# Recognition of TonB by an antibody Fv

The target was the energy transducer TonB from Caulobacteraceae, possibly a single domain of the protein.

Target sequence: MKKPGAGELARYYPESAMRRGVPGGATLNCIVAANGSVGGCVVVAESPAGEGFGPAALKLARYFRLNPQLENGQTVDGASVRIPIRFSLGE

Starting Fv, numbered sequentially along its heavy (H:) and light (L:) chains, with target residues left unprefixed below: VH: EVKLVESGGGLGQPGGSLRLSCATSGFTFRKIHMNWARQPPGKALEWLGFIASPAFNSTTEYSASVKGRFTISRDNSQGILYLQMNTLRAEDSATYYCARHYRKTVDYWGQGTSVTVSS VL: DVLMTQTPLSLPVSLGDQASISCRFSQSFLYEDDPAVFEWYLQKSGQSPKLLIYKASNRASGVPDRFSGSGSGTDFTLKISRVEAEDLGVYYCFQSLFFPFTFGGGTKLEIK

In silico complex, binder last:
Amino acid sequence: MKKPGAGELARYYPESAMRRGVPGGATLNCIVAANGSVGGCVVVAESPAGEGFGPAALKLARYFRLNPQLENGQTVDGASVRIPIRFSLGE
Amino acid sequence: EVKLVESGGGLGQPGGSLRLSCATSGFTFRKIHMNWARQPPGKALEWLGFIASPAFNSTTEYSASVKGRFTISRDNSQGILYLQMNTLRAEDSATYYCARHYRKTVDYWGQGTSVTVSS
Amino acid sequence: DVLMTQTPLSLPVSLGDQASISCRFSQSFLYEDDPAVFEWYLQKSGQSPKLLIYKASNRASGVPDRFSGSGSGTDFTLKISRVEAEDLGVYYCFQSLFFPFTFGGGTKLEIK
């Protein structure tokens, strides 16, 4: 199970929010493929609105590897998952 | 005008150490991510590592070729990027470059500093 | 690790020719399409690399319009419509999509 690391979060932080020191995040709804990748993601929430955290979170979806759904001991496509993504600053 | 100037290169011994510096000017260094890369004589460019701005706790990433031997650090008050090179090998002989990582683009490179590790 | 396969390694031309350089990821990224992570550089003899193209298709400041970049997904192309003597040197593509970041192997543009 993998998620974006600190380097990915740093590179995808929305530029204007970064410049103004604004933290935030978004929640995606995605479909988990049999290989654990995610796709078909939509933004279902972002906070604060209008800072670009939704679009940034969508680009970060490519860095996830999640546990796929099992049926009869076999991995299958199609599980829906909500993924919260937080953008924060350490200084 | 964005400027990056590497220094500290020279002759090293196998198993020894060198520290490279990259003096920066013309931008707000503490807000910018940085990279190191190298180029052995007559060979292709090779990315070595990345360091994020202090807003991301200066998190680092390294290529497999240098991980565990090289350490990237930054002095944000003076605008200087460092590469600490330990356990030097002959294959570390190269010109070393620092490069600015602005937004998602590696956009400016320094002039390079040469490192030669005796065989 | 993501490998960048750059072709050709050597590209002999006459001045005024069109030149085309290709760069590909070693593996497919079916849902991957972010031009902001692809750059092209020119390194002239004895010099450091200089940015030519960012975001796969945008010319950097001062780069003549005879240079154009295109592509998406895993396949990217740099074209020079009319090669001039100042264009000679080694061209590199670069990806910063996945750590570790990688360069292509380089293409030496030279007079035949």

All structures and binding outcomes described here were computed rather than measured.

## The aromatic and hydrophobic contacts of CDR-L3 and CDR-H2

The first design made the substitution L:L97→F in CDR-L3, where leucine lay against R62 and formed a backbone hydrogen bond to Y63. Swapped into the parent sequence, at this point the starting Fv, the change severely impaired predicted binding. The complex could not be modelled reliably, perhaps because a rigid ring did not fit the space that leucine filled.

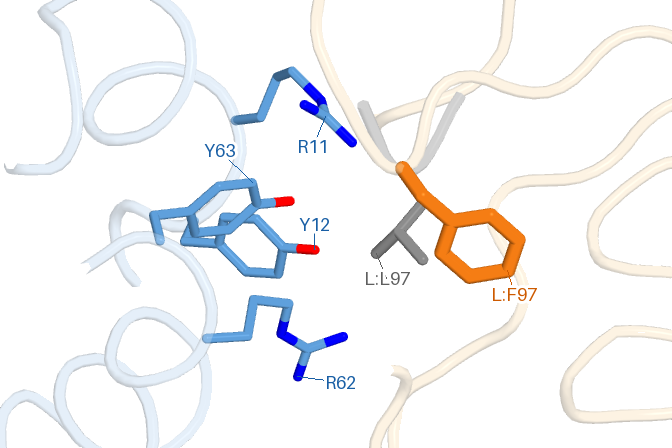
L:L97→F near R62 and Y63, with the old side chain in gray, the new one in orange and target residues in blue. Dashes in these pictures mark polar contacts in a single prediction; only those that persist from model to model count as bonds in the text.

Next door, L:F98→W enlarged a ring that rested on Y63. With tryptophan introduced, computed affinity fell sharply. No dependable pose emerged, suggesting that the site had little room for a larger aromatic group.

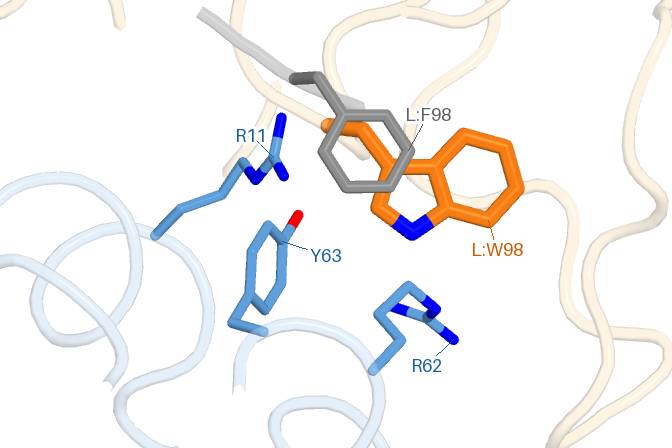
L:F98→W beside R11, R62 and Y63.

The following design combined H:F56→E with L:E32→W. The CDR-H2 phenylalanine had touched A10, Y13, M18 and L89, while the CDR-L1 glutamate had formed a salt bridge with R62. Predicted affinity was far lower than the parent's, and the placement of the Fv became uncertain. Putting a charge on a nonpolar patch and removing an ion pair could each have been costly, but their effects could not be separated.

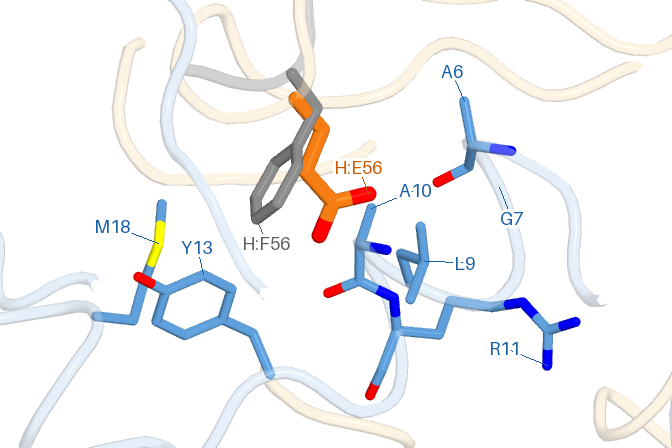
H:F56→E near A10, Y13 and M18, with the variant laid onto the earlier pose.

## CDR-H1 and CDR-H3 near E15 and M18

H:K31→Y in CDR-H1 and H:Y102→K in CDR-H3 together replaced two residues that had no persistent contact with TonB. Where both substitutions were made, modelled affinity climbed, and this design became the parent sequence. H:Y31 settled against M18, whereas H:K102 found no steady partner. The light chain also gained contacts: the L:F29 backbone hydrogen-bonded to R62, and L:Y31 bonded to the V38 backbone and leaned on A61. Ring packing against methionine was a plausible contributor, although neither substitution was tested alone.

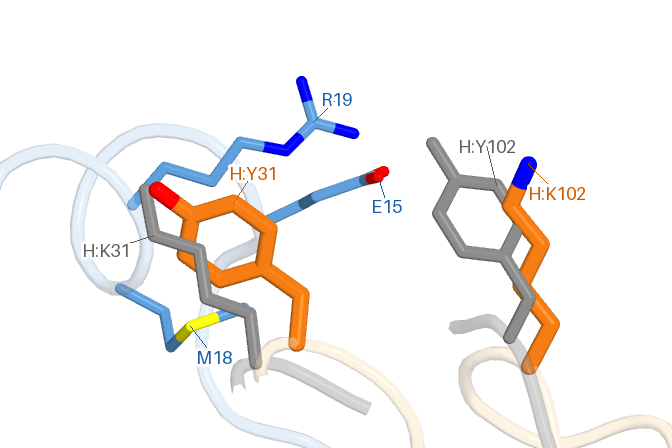
H:K31→Y and H:Y102→K near E15, M18 and R19.

H:R103→Y exchanged a CDR-H3 arginine that both lay along E15 and formed a salt bridge with it. The change greatly weakened predicted binding. Tyrosine still touched E15 but could not pair with its charge, and the L:F29 bond to R62 also disappeared. Contact alone was apparently no substitute for a positive charge here.

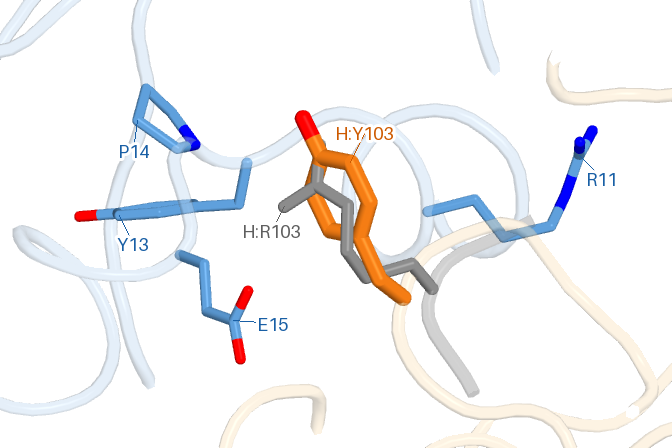
H:R103→Y beside E15, with Y13 and P14 nearby.

## The light chain from G7 to Y63

In CDR-L3, L:F99→S removed a ring that covered G7, E8 and R11. With serine in place, computed affinity dropped steeply. The pose shifted, and the serine made backbone hydrogen bonds to K2 and E8. H:H33 lost its hold on A10, H:F50 moved from R11 to G7, and H:E61 came close to the like charge of E8. A new bond between L:D34 and Y12 did not compensate. The ring had probably helped to seat both chains on this helix.

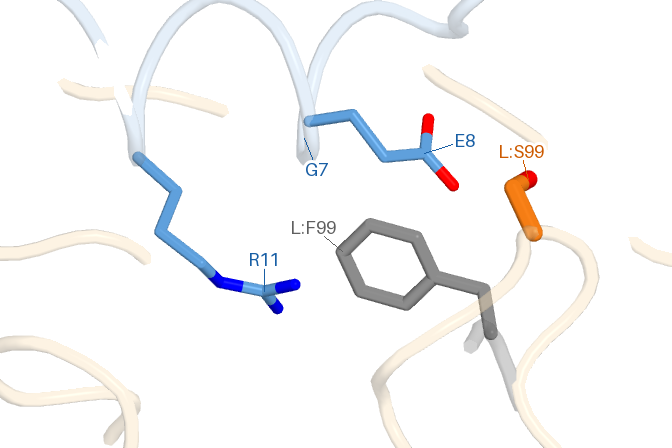
L:F99→S beside G7, E8 and R11.

Another design paired L:D34→G with L:F98→S, trimming a CDR-L1 aspartate that formed salt bridges with K59 and R62, along with the ring on Y63. Affinity was predicted to be much lower than the parent's. The model gave no trustworthy arrangement of the complex, and either loss, or both, could have been responsible.

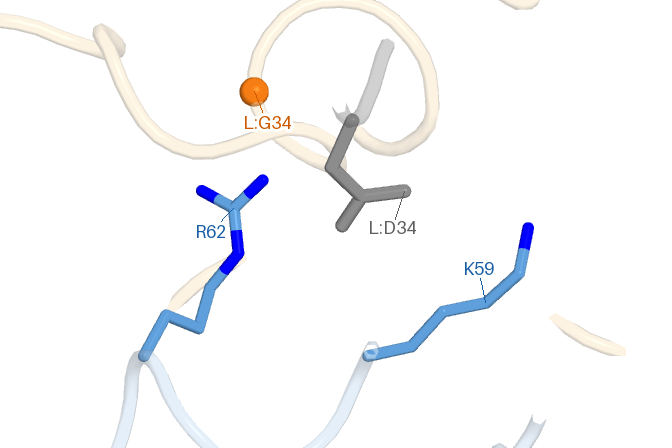
L:D34→G near K59 and R62, with the variant laid onto the earlier pose.

L:D34→Y then altered that same partner of K59 and R62 on its own. Modelled affinity slipped by a wide margin. The tyrosine made no lasting contact, and the contacts of L:F29 with R62 and of L:Y31 with V38 and A61 vanished, although L:L97 gained a backbone bond to R11. The carboxylate seemed to tether CDR-L1 to this basic patch.

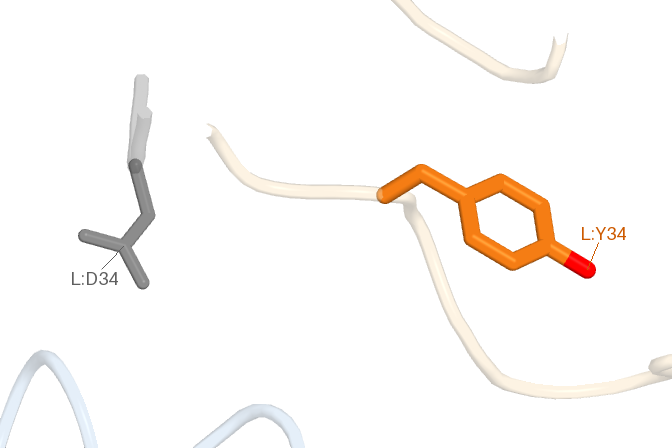
L:D34→Y, with the old binder laid onto the new pose and no target residue close enough to draw.

L:L97→W returned to the leucine that contacted R62 and Y63. Swapped into the parent sequence, it badly impaired predicted binding. As with phenylalanine, no credible pose was found, reinforcing the inference that aromatic bulk was unsuited to this position.

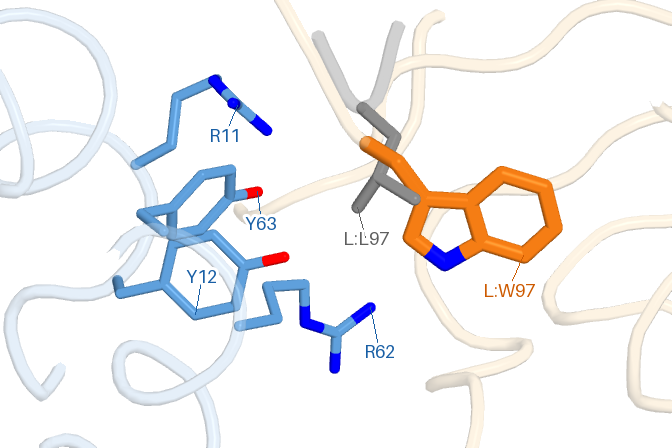
L:L97→W near R62 and Y63.

## CDR-H2 and the edges of the interface

H:S53→A removed a hydroxyl from a CDR-H2 residue with no regular target contact. With alanine introduced, computed affinity rose, and the substitution was carried into the parent sequence. Alanine made no steady contact either, so the contacts did not explain the gain. An effect on the loop's shape was one possibility.

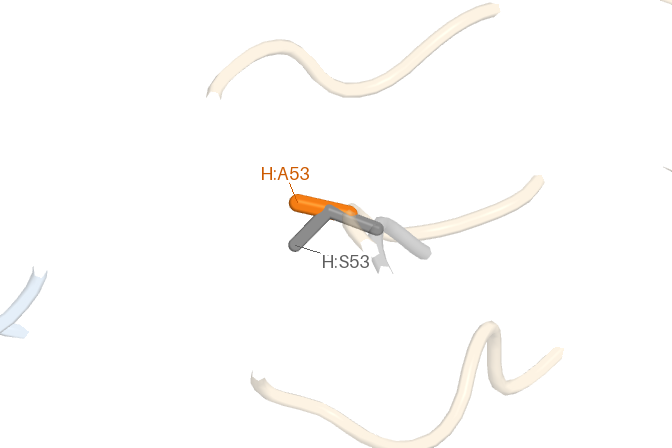
H:S53→A, with no target residue close enough to draw.

H:Y31→E was next combined with L:E32→L. In the current parent, the tyrosine lay on M18 and R19, while the glutamate touched G39 and hydrogen-bonded to the G40 backbone. Predicted affinity was lower than the parent's. H:E31 formed a salt bridge with R19 but no longer packed on M18, L:L32 made no consistent contact, and the L:F29 bond to R62 was lost. The new ion pair apparently failed to offset these losses, which could not be weighed individually.

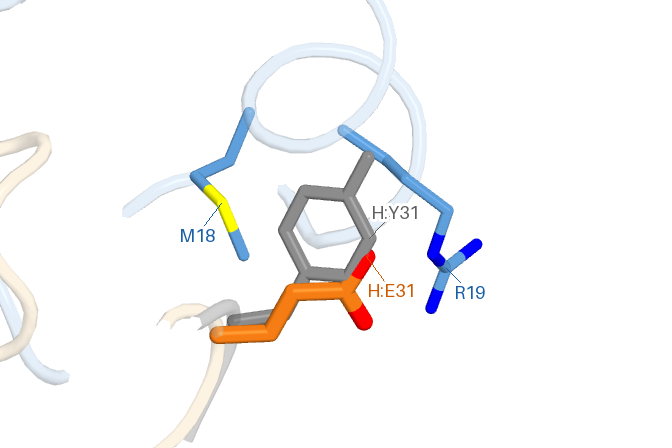
H:Y31→E beside M18 and R19.

H:F56→H placed a smaller, more polar ring where phenylalanine met A10, Y13, M18 and L89. Modelled affinity declined drastically. The Fv could not be positioned with confidence, suggesting that this patch needed a hydrophobic surface and not merely a ring.

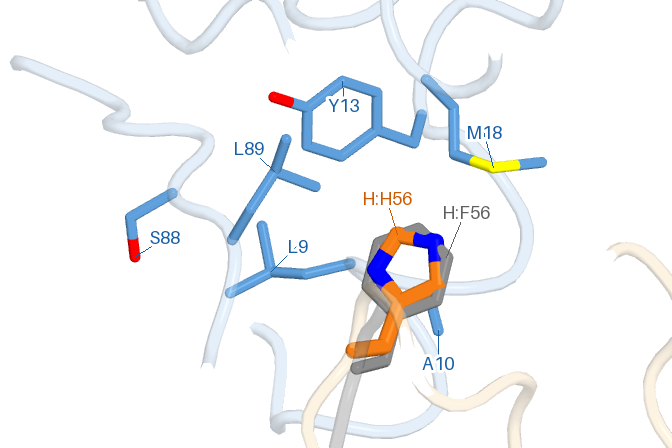
H:F56→H among A10, Y13, M18 and L89.

## Around R11 and R19

L:S96→E changed a CDR-L3 residue whose backbone hydrogen-bonded to R11. The substitution did not appreciably alter predicted binding and was not retained. The backbone bond persisted, and H:K104 was no longer close to the like charge of K59, but the glutamate formed no salt bridge. A contact made through the main chain probably depended little on the side chain.

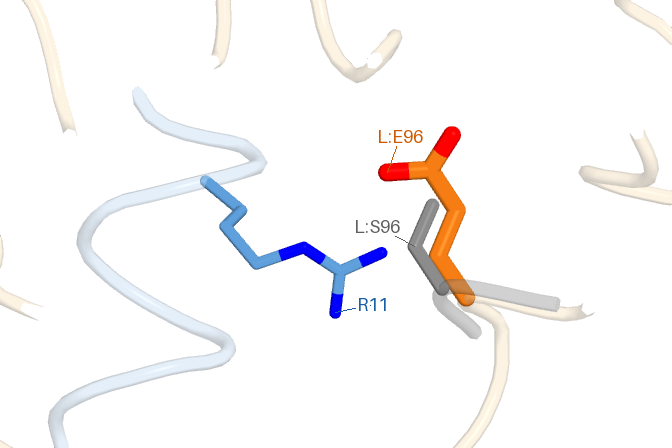
L:S96→E beside R11.

H:Y31→F removed the hydroxyl from the ring lying on M18 and R19. With phenylalanine introduced, computed affinity held steady, and the parent kept its tyrosine. Both contacts survived, implying that the hydroxyl contributed little.

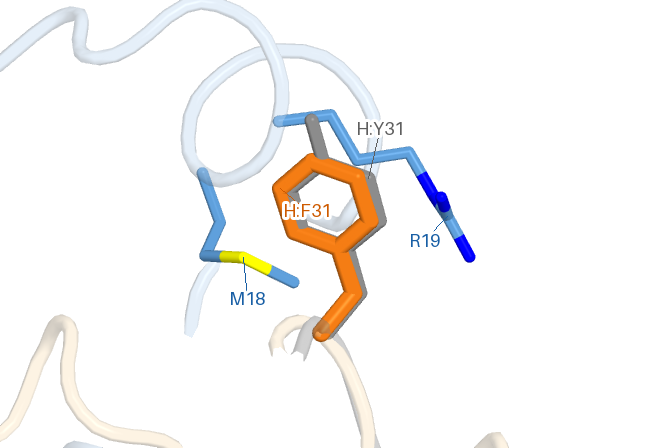
H:Y31→F beside M18 and R19.

Conversely, H:F50→Y added a hydroxyl to a CDR-H2 ring that pressed against R11. Predicted affinity was lower than the parent's. The ring still met R11, while L:E32 lost its contact with G39. The hydroxyl may have been hard to accommodate, though the contacts offered no clear explanation.

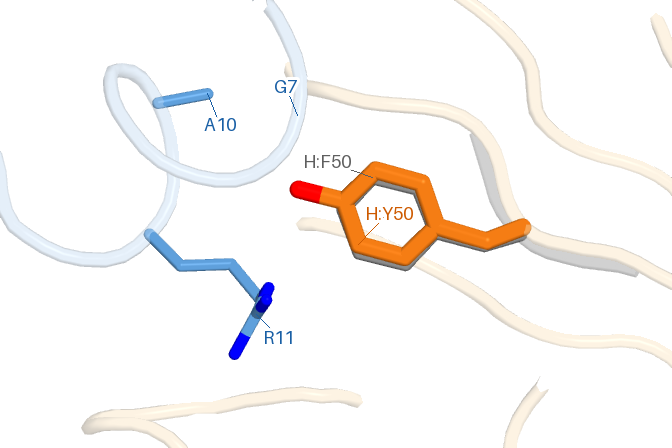
H:F50→Y near G7, A10 and R11.

H:H101→E replaced a CDR-H3 histidine that only grazed R11. With this substitution, modelled affinity climbed, and the design became the parent sequence. Glutamate lay against R11 and formed a salt bridge with it, L:S96 gained a further hydrogen bond to that arginine, and H:K104 no longer sat close to K59. Supplying a countercharge to an arginine already flanked by rings was the likely benefit.

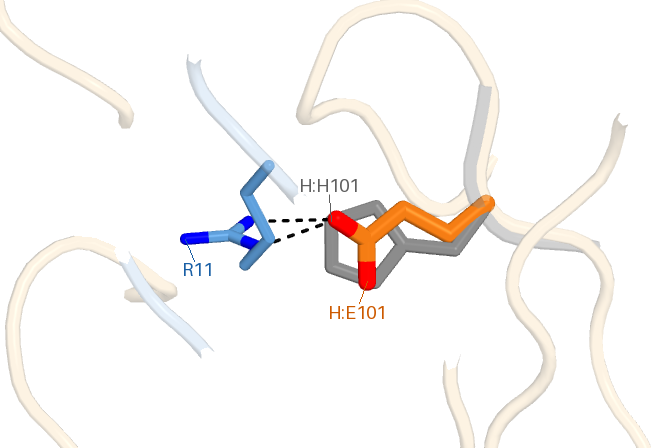
H:H101→E beside R11.

## The assembled interface

The best design overall carried H:K31→Y, H:S53→A, H:H101→E and H:Y102→K, with the light chain unchanged. It was predicted to bind far better than the starting Fv, through a confidently modelled interface.

Final sequence: VH: EVKLVESGGGLGQPGGSLRLSCATSGFTFRYIHMNWARQPPGKALEWLGFIAAPAFNSTTEYSASVKGRFTISRDNSQGILYLQMNTLRAEDSATYYCAREKRKTVDYWGQGTSVTVSS VL: DVLMTQTPLSLPVSLGDQASISCRFSQSFLYEDDPAVFEWYLQKSGQSPKLLIYKASNRASGVPDRFSGSGSGTDFTLKISRVEAEDLGVYYCFQSLFFPFTFGGGTKLEIK

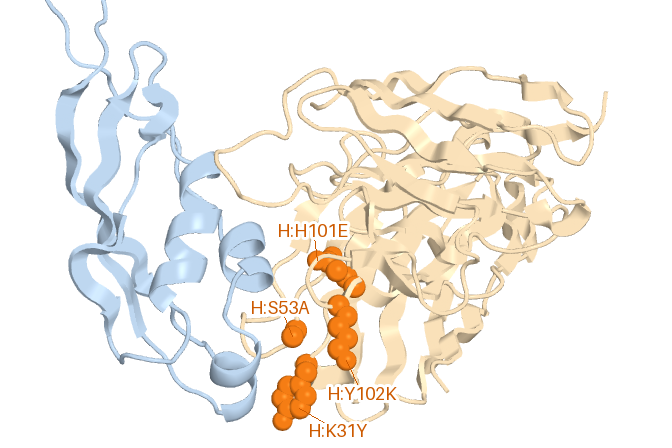
The final complex, with TonB in pale blue, the Fv in pale orange and side chains that differ from the start as orange spheres.

The predictions favored a binder that surrounded R11 with phenylalanines at H:50, L:99 and L:101 and met its charge with glutamate at H:101. They also favored arginine at H:103 opposite E15, and aspartate at L:34 opposite R62. Among the nonpolar contacts, phenylalanine at H:56 suited the patch of A10, Y13, M18 and L89, while leucine at L:97 and phenylalanine at L:98 suited R62 and Y63. Either tyrosine or phenylalanine served at H:31 over M18 and R19, and alanine was preferred to serine at H:53.

The changes to avoid, by the same predictions, were bulkier side chains at L:97 and L:98, more polar ones at H:50, H:56 and L:99, and loss of the charges at H:103 and L:34.